The binder covers a surface formed by two helical stretches and their neighbouring loops, where charged side chains lie among nonpolar ones. This surface belongs to the MTTase N-terminal domain of RimO, the ribosomal protein uS12 methylthiotransferase of Gloeobacter violaceus, and the binder is an antibody Fv.

Target sequence: ATIAVTHLGCEKNRIDTEHMLGLLAQAGYQIDSDEDKAEYVLVNTCSFIGPARTESVRTLVNLAEQGKKIIIAGCLPQMFRDELLKEIPEAVAIVGTGDYHRIVEVVERSRT

Starting design: VH: QITLKESGPTLVKPTQTLTLTCTVSGFDLTEWGVHWIRQPPGKALEWLGVIDYDGGTNYNAAFMSRLTITKDNSKNQVVLTMNNMDPVDTATYYCARESFLSPDPGYWGQGTLVTVSS VL: DIQMTQSPSSLSASVGDRVTITCKASQDISDDLAWYQQKPGKAPKLLIYDAKRRITGVPDRFSGSGYGTDFTFTISSLQPEDIATYFCQQSHEEPMTFGQGTKLEIK

Predicted complex (target, then binder):
């Protein structure tokens, strides 16, 4: 399966994103820079309040409308897990800030 | 479960000050904005203002000179104060939390009718 | 302030009919347009945001379209429980403003 990445708002979470992509690559997922062609999109969120939350949610909804399987990581799922599960059912995996190392486990669980 | 409930007087005399309290449950006022919106009988909804997660406020300019919105995060309360009430201010007053999906008011209280008459 | 004008002001239709309500903004609001349903004595219920997107749980017979100044709300097959007044609302700039409403009745 092919995974692309979208960074929302902040360079500070790039290292965490690269770590997660590395773990996914080691597990056999192909990492592709072209979001339009990827089956999965990893969206790493760094802000969860106010206008930044609204923009993050709009990005997630746009990806869902494109038929993408969405992996949501970072601050947004850390704070709003229940809202995300309810409101964006297209999310196949949700990973909070303390659980980046578990990204492969979470994605594999979503596929069964 | 997300709930909002408006409380306060149902009858106010002209020139008096209206104070309404919105008591919220199921969400945290430090994370969400709360709007005040009113609906005069048989008329369109009118947005009064919002108090955002950080305590910042924005008011409709038409009401700005006599309107104050405050909150107490620990008491789960948002308070509307409107000075110098007039019979044209007779309306059902609602508080509402923004939706997760958009900044639009998505969770509404039941509303409270406030009648302004002498 | 941005004025929102709805058409028609009232509408009578039969169960199963397609119902269309329009909303016109006095200036360009891009897609910052929401649709609400309000039943008598109840608070408004948000159905559509960003002109075309349904809130989770809203039946797919409800839809919206438009961009800029002209917007359309459609019920593809009217059901008895859809009796209500419907409003548009813009969030492009403050103050948020609402249309005057369209009262929908079942014939």
């Amino acid at each position: 399966a092919t995974i692309a990445v979208t960074h929302l708002g902040c360079e500070k979470n790039r290292i965490d994103t690269e770590h997660m992509l590395g773990l996914l690559a080691q597990a056999g997922y192909q990492i592709d820079s072209d979001e339009d062609k990827a089956e999965y999109v990893l969206v790493n969120t760094c802000s969860f309040i106010g206008p930044a939350r609204t923009e993050s949610v709009r990005t997630l909804v746009n990806l869902a409308e494109q038929g993408k399987k969405i992996i949501i990581a970072g601050c947004l799922p850390q704070m709003f897990r229940d809202e995300l599960l309810k409101e964006i059912p297209e999310a196949v995996a949700i990973v909070g800030t303390g659980d980046y190392h578990r990204i492969v486990e979470v994605v594999e669980r979503s596929r069964t | 479960q997300i709930t909002l409930k408006e409380s306060g007087p149902t009858l106010v005399k002209p020139t008096q000050t209206l104070t309404l309290t919105c008591t919220v449950s199921g969400f945290d006022l430090t994370e969400w904005g709360v709007h005040w919106i009113r609906q005069p009988p048989g008329k369109a909804l009118e947005w009064l203002g919002v108090i955002d997660y950080d305590g910042g406020t924005n008011y409709n300019a038409a009401f700005m000179s006599r309107l104050t919105i405050t909150k107490d995060n620990s008491k789960n309360q948002v308070v509307l104060t409107m000075n110098n009430m007039d019979p044209v201010d007779t309306a059902t007053y609602y508080c509402a939390r923004e939706s997760f999906l958009s900044p639009d008011p998505g969770y509404w209280g039941q509303g409270t009718l406030v009648t302004v008459s002498s | 302030d941005i004025q929102m004008t709805q058409s028609p002001s009232s509408l009578s239709a039969s169960v199963g009919d397609r119902v269309t309500i329009t909303c016109k903004a006095s200036q360009d609001i891009s897609d910052d347009l929401a649709w609400y349903q309000q039943k008598p004595g109840k608070a408004p219920k948000l159905l559509i945001y960003d002109a075309k997107r349904r809130i989770t749980g809203v039946p797919d017979r409800f839809s919206g379209s438009g961009y800029g100044t002209d917007f359309t709300f459609t019920i593809s097959s009217l059901q008895p429980e859809d009796i209500a007044t419907y409003f548009c609302q813009q969030s492009h700039e403050e103050p948020m403003t609402f249309g005057q409403g369209t009262k929908l009745e079942i014939k």

Every structure and binding effect described here is computed rather than measured. The prefixes H: and L: mark the binder's heavy and light chains, and residues without a prefix are the target's. Numbering is sequential along each chain, not by an antibody scheme. Each round edits the best design so far, the incumbent, and is judged against it. Edits carry forward only when the variant becomes the incumbent.

Problem 1. Does H:E31D, in CDR-H1, leave binding intact?

Solution. Yes, predicted binding is essentially untouched. The glutamate rests against M79 and F80 and makes a backbone hydrogen bond to R53, whereas the shorter aspartate only grazes these residues. An acidic side chain seems to gain little from this largely nonpolar patch.

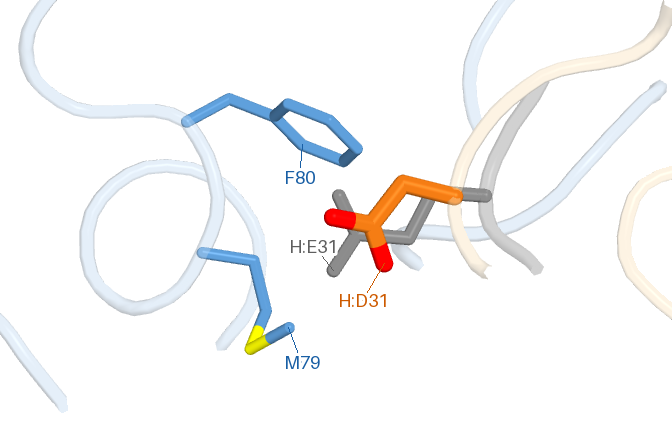
H:E31D near M79 and F80, with the old side chain in gray, the new one in orange and target residues in blue. These views use one predicted model apiece and draw its polar contacts as dashes; the text goes by what most predictions agree on, which may be fewer bonds.

Problem 2. True or false: L:K52V, in CDR-L2, makes the Fv a weaker binder.

Solution. False; its computed binding barely shifts. Neither lysine nor valine keeps a lasting contact with the target, so removing the charge apparently sacrifices nothing.

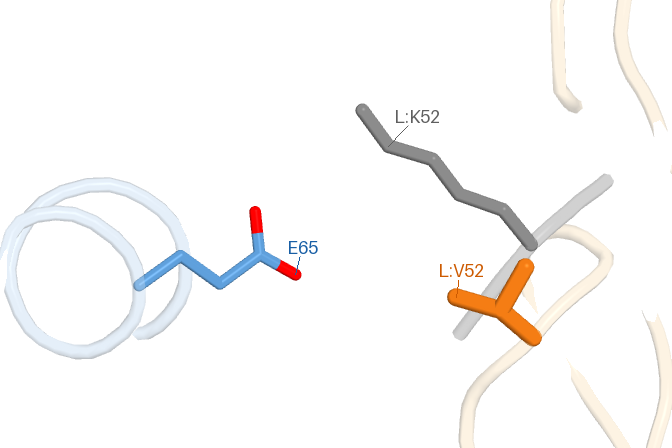
L:K52V, shown with E65.

Problem 3. Does H:F100Y, in CDR-H3, favour binding or disfavour it?

Solution. It strongly disfavours it in the prediction. The phenylalanine nestles among R53, V57, F80, E83, L84 and E87, while the tyrosine variant cannot be placed reliably on the target. The added hydroxyl may be too bulky or too polar for this pocket, though no dependable structure confirms that.

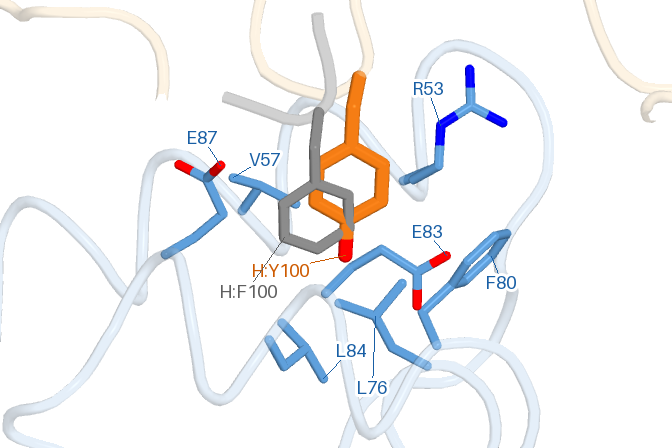
H:F100Y amid R53, V57, L76, F80, E83, L84 and E87.

Problem 4. Determine whether the L:K52R variant retains, exceeds or falls short of the incumbent's binding.

Solution. It is predicted to exceed it, and becomes the incumbent. Where lysine has no steady partner, arginine forms a salt bridge with E65, probably helped by its longer reach and broad guanidinium group. The gain comes despite losses elsewhere: H:E31 leaves F80, H:F100 leaves R53, and the salt bridge from L:D32 to R58 opens.

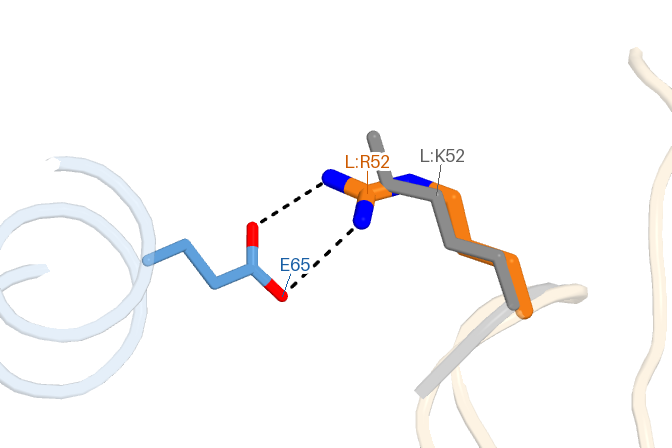
L:K52R, shown with E65.

Problem 5. How would you describe the impact of L:T56A, in CDR-L2, on binding?

Solution. Strongly negative, as modelled. Threonine hydrogen-bonds to E87, but alanine has no hydroxyl and lies against K86 instead. H:L101 gains packing against V57, V61 and I88, yet H:F100 loses V57, L:R53 loses V61 and L:D50 loses its salt bridge with R58. The small polar contact may help hold the wider interface in register.

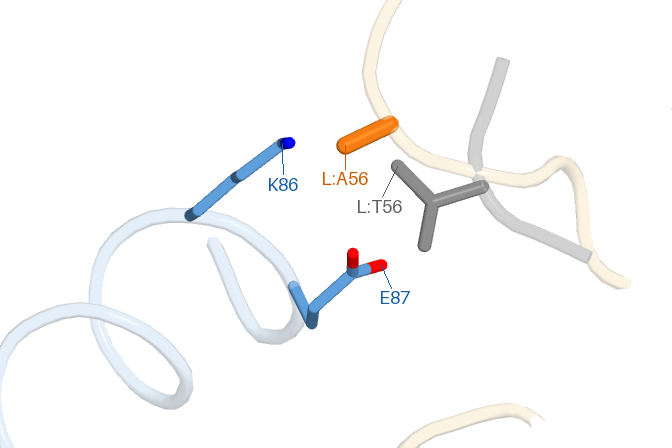
L:T56A beside K86 and E87.

Problem 6. Does L:R53T, in CDR-L2, leave binding intact?

Solution. No, it is expected to impair binding severely. The arginine lies across V61, hydrogen-bonds to N62 and forms a salt bridge with E65. With threonine, no trustworthy arrangement of the complex emerges. A short, neutral side chain presumably cannot span those partners.

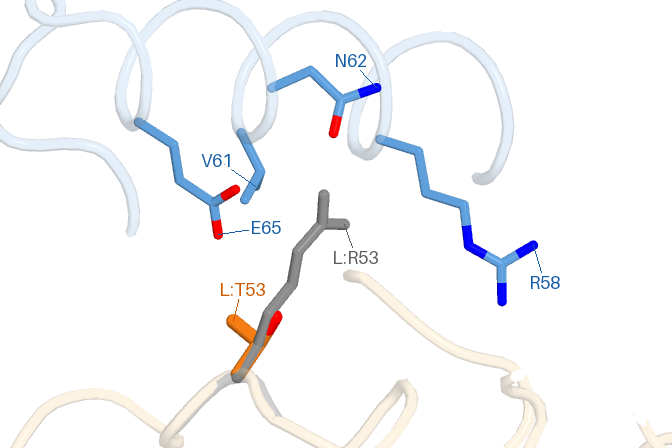
L:R53T with R58, V61, N62 and E65, the variant overlaid on the earlier design's pose.

Problem 7. True or false: the framework edit L:Y49W weakens binding.

Solution. True, predicted binding becomes weaker. Tyrosine only brushes V61, while tryptophan presses against V61 and E87 and hydrogen-bonds to the latter. However, the binder shifts, and H:F100 loses V57, L84 and E87. New heavy-chain contacts with I49, P51 and V57 apparently do not repay the disturbance of that pocket.

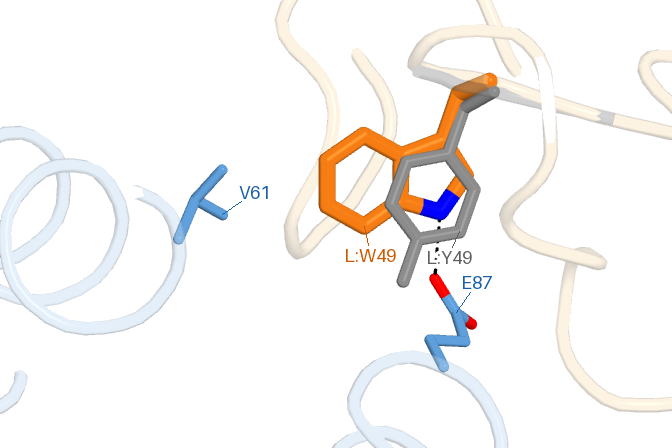
L:Y49W with V61 and E87, the old binder overlaid on the new pose.

Problem 8. Does H:E31M favour binding or disfavour it?

Solution. It favours it, by computation, and the variant becomes the incumbent. The glutamate by now offers only its backbone hydrogen bond to R53. Methionine keeps that bond and settles against F48, M79 and F80, suggesting that a flexible hydrophobic chain suits this patch better than a carboxylate. H:F100 also regains R53, and L:D32 again pairs with R58.

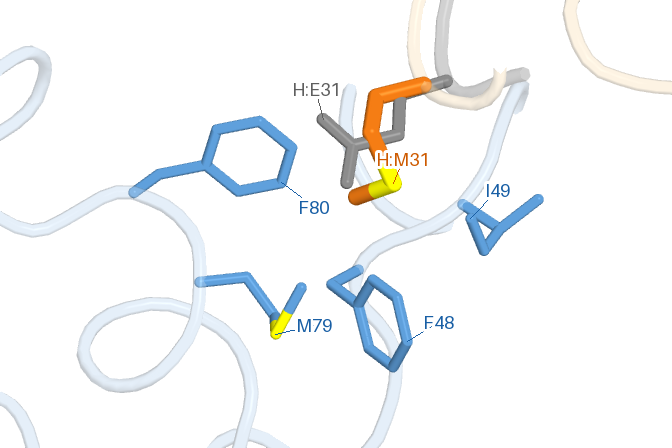
H:E31M near F48, I49, M79 and F80.

Problem 9. Determine whether the H:F100I variant retains, exceeds or falls short of the incumbent's binding.

Solution. It retains it in the prediction, so the incumbent stays. Isoleucine keeps F80, E83 and E87 but lacks the ring's contacts with R53, V57 and L84. The links from L:D32 to R58 and L:T56 to E87 also lapse. Compensation may come from neighbours: E83 gains a salt bridge from H:R97 and a hydrogen bond from H:Y107, and H:L101 reaches I88.

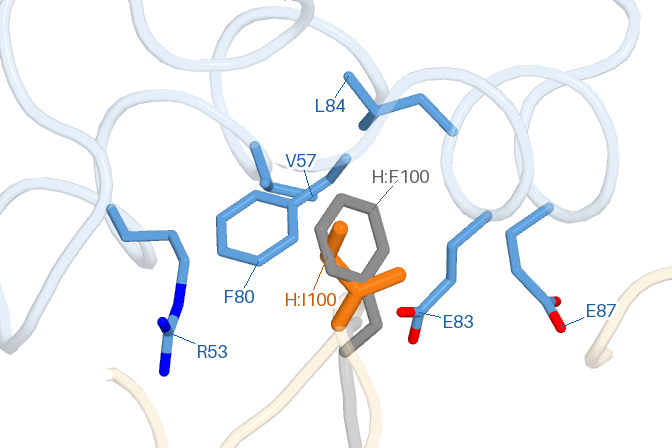
H:F100I amid R53, V57, F80, E83, L84 and E87.

Problem 10. How would you describe the impact of L:R53Y on binding?

Solution. Negative, according to the prediction. Like arginine, tyrosine covers V61 and hydrogen-bonds to N62, but it meets E65 with packing and a hydrogen bond in place of a salt bridge. Since the partners are the same, the missing positive charge is the likely cost.

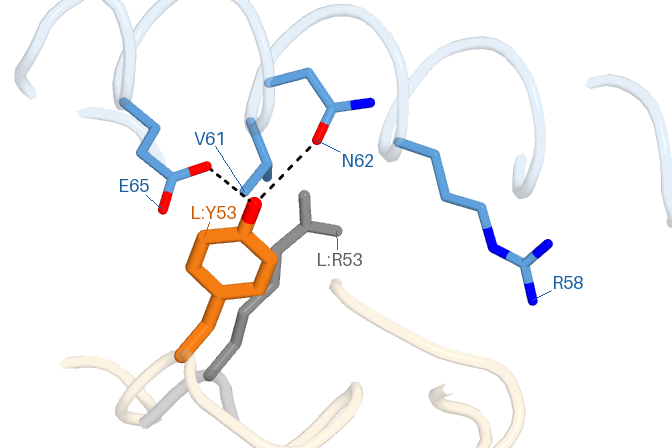
L:R53Y beside R58, V61, N62 and E65.

Problem 11. Do H:Y53L, in CDR-H2, and L:R53I together leave binding intact?

Solution. No, they greatly impair modelled binding. H:Y53 touches I49 and G50, and its leucine replacement touches F48 and I49. The light-chain isoleucine gives up N62 and E65 and scarcely reaches V61, while H:M31 loses its backbone bond to R53. Rounds 6 and 10 make the lost arginine a plausible cause, but this round cannot separate the two edits.

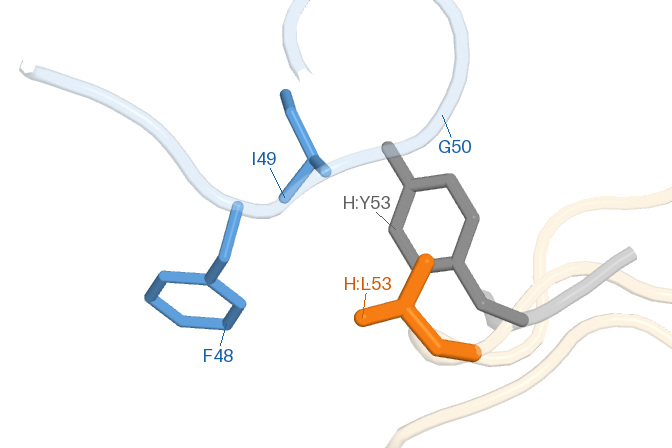
H:Y53L near F48, I49 and G50.

Problem 12. True or false: L:D50R, in CDR-L2, makes the Fv a weaker binder.

Solution. True, it is predicted to become weaker. The aspartate's salt bridge with R58 gives way to an arginine lying against that same positive residue. The newcomer hydrogen-bonds to N62, while L:R53 loses its bonds to N62 and E65. Repulsion and this disruption probably outweigh the gains, which include a salt bridge from L:D31 to R58.

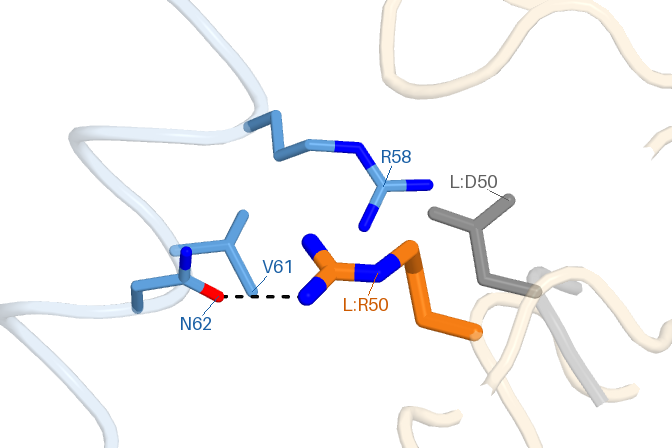
L:D50R beside R58, V61 and N62.

Problem 13. Does combining H:M31L with the CDR-H3 edit H:S102T favour binding or disfavour it?

Solution. The pair favours predicted binding, and both edits enter the incumbent. Leucine keeps F48, M79 and the backbone bond to R53, exchanging F80 for I49. H:S102 has no stable contact and threonine only skims R58, though the adjacent H:P103 now rests on T54. Meanwhile H:F100 loses R53 and L:D32 loses R58. These mixed changes do not clearly explain the gain, and neither edit can be credited alone.

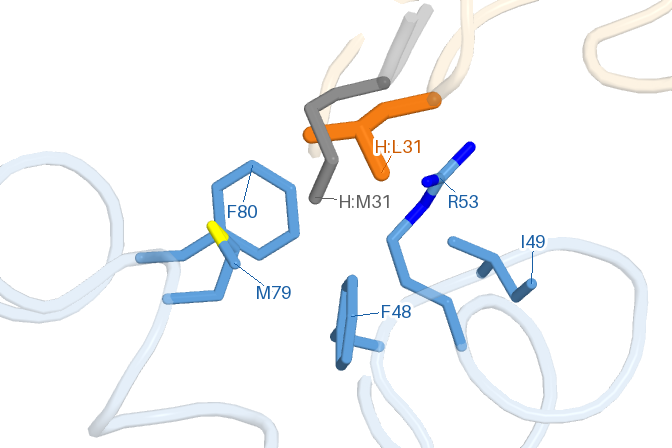
H:M31L among F48, I49, R53, M79 and F80.

Problem 14. Determine whether the H:L31Y variant retains, exceeds or falls short of the incumbent's binding.

Solution. It is expected to retain it, and leucine stays. Tyrosine reproduces the packing against F48, I49 and M79 and the backbone bond to R53. The patch seems to accept an aromatic ring without rewarding the extra size.

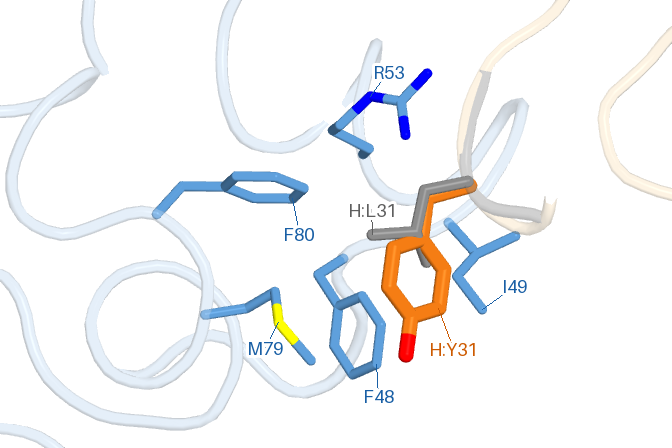
H:L31Y among F48, I49, R53, M79 and F80.

Problem 15. How would you describe the impact of L:D50L on binding?

Solution. Sharply negative, as computed. Leucine trades the salt bridge with R58 for nonpolar contact with V61. Although L:D31 picks up R58 and CDR-H3 adds contacts with L76 and V57, H:L31 loses F48, I49 and its bond to R53. Together with round 12, this suggests that the aspartate helps seat the binder in a way that a nearby acid cannot replace.

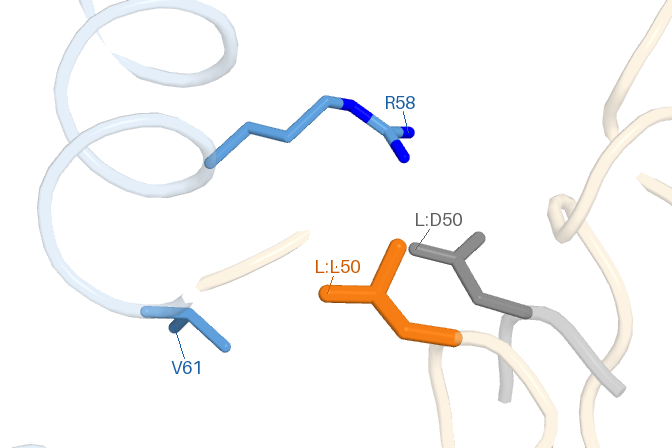
L:D50L beside R58 and V61.

Problem 16. Do H:F100N and L:R53S together leave binding intact?

Solution. No, predicted binding suffers badly. The phenylalanine contacts V57, F80, E83, L84 and E87, and the arginine holds V61, N62 and E65. With smaller polar residues at both sites, the binder's placement is uncertain. Hydrophobic packing and charge pairing are probably both lost, but each edit's share is unknown.

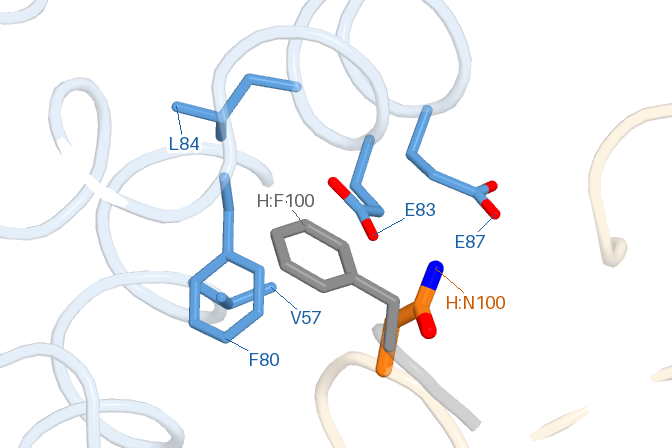
H:F100N with V57, F80, E83, L84 and E87, the variant overlaid on the earlier design's pose.

Problem 17. True or false: H:E98Y, in CDR-H3, weakens binding.

Solution. True, modelled binding becomes weaker. Glutamate forms a salt bridge with R53, whereas tyrosine finds no lasting partner on the target. Losing that charge pair with nothing in return is the simplest explanation.

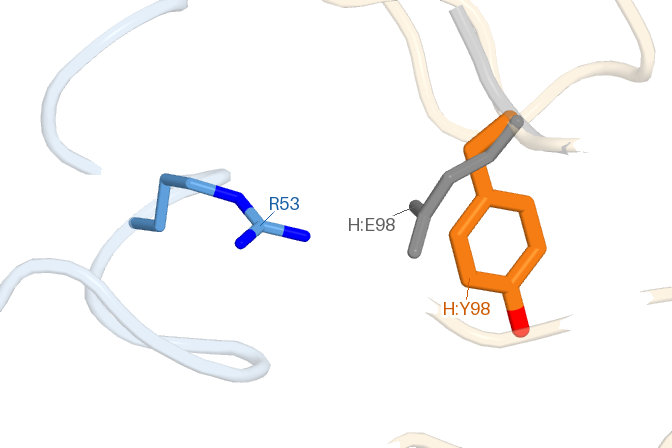
H:E98Y, shown with R53.

The best design is the incumbent from round 13. It differs from the start by H:E31L, H:S102T and L:K52R, its predicted binding is far better, and its interface is modelled with confidence.

Final design: VH: QITLKESGPTLVKPTQTLTLTCTVSGFDLTLWGVHWIRQPPGKALEWLGVIDYDGGTNYNAAFMSRLTITKDNSKNQVVLTMNNMDPVDTATYYCARESFLTPDPGYWGQGTLVTVSS VL: DIQMTQSPSSLSASVGDRVTITCKASQDISDDLAWYQQKPGKAPKLLIYDARRRITGVPDRFSGSGYGTDFTFTISSLQPEDIATYFCQQSHEEPMTFGQGTKLEIK

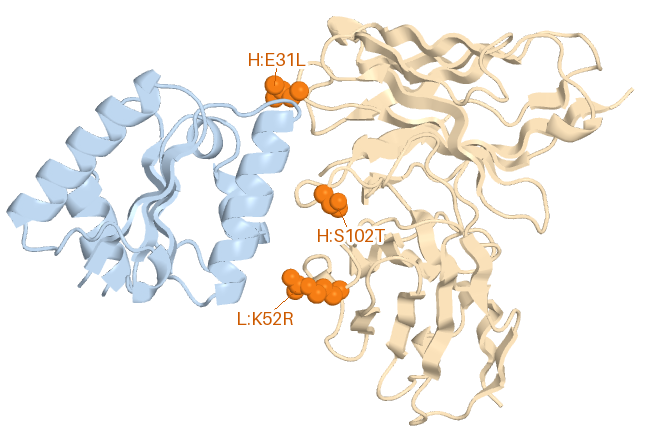
The whole final complex, with the target in pale blue, the binder in pale orange and side chains that differ from the start as orange spheres.

The predictions favour a binder that covers this target's nonpolar patches with its heavy chain and matches the surrounding charges. Position H:31 prefers a sizeable hydrophobic or aromatic side chain to an acid, facing F48, I49 and M79. Nearby, the best design keeps H:W32 against R53 and F80, and H:Y53 against I49 and G50. Position H:100 needs a nonpolar residue for the pocket around F80, where phenylalanine or isoleucine serves and tyrosine does not.

Among the polar contacts, the predictions favour acids at H:98 and L:50, opposite R53 and R58, and arginines at L:52 and L:53, opposite E65, with L:R53 also reaching V61 and N62. Threonine at L:56 supplies a hydroxyl for E87. They argue against removing or reversing these paired charges, stripping that hydroxyl, or enlarging L:Y49 to tryptophan, where extra local contact comes with a shifted binder and a looser fit at H:F100.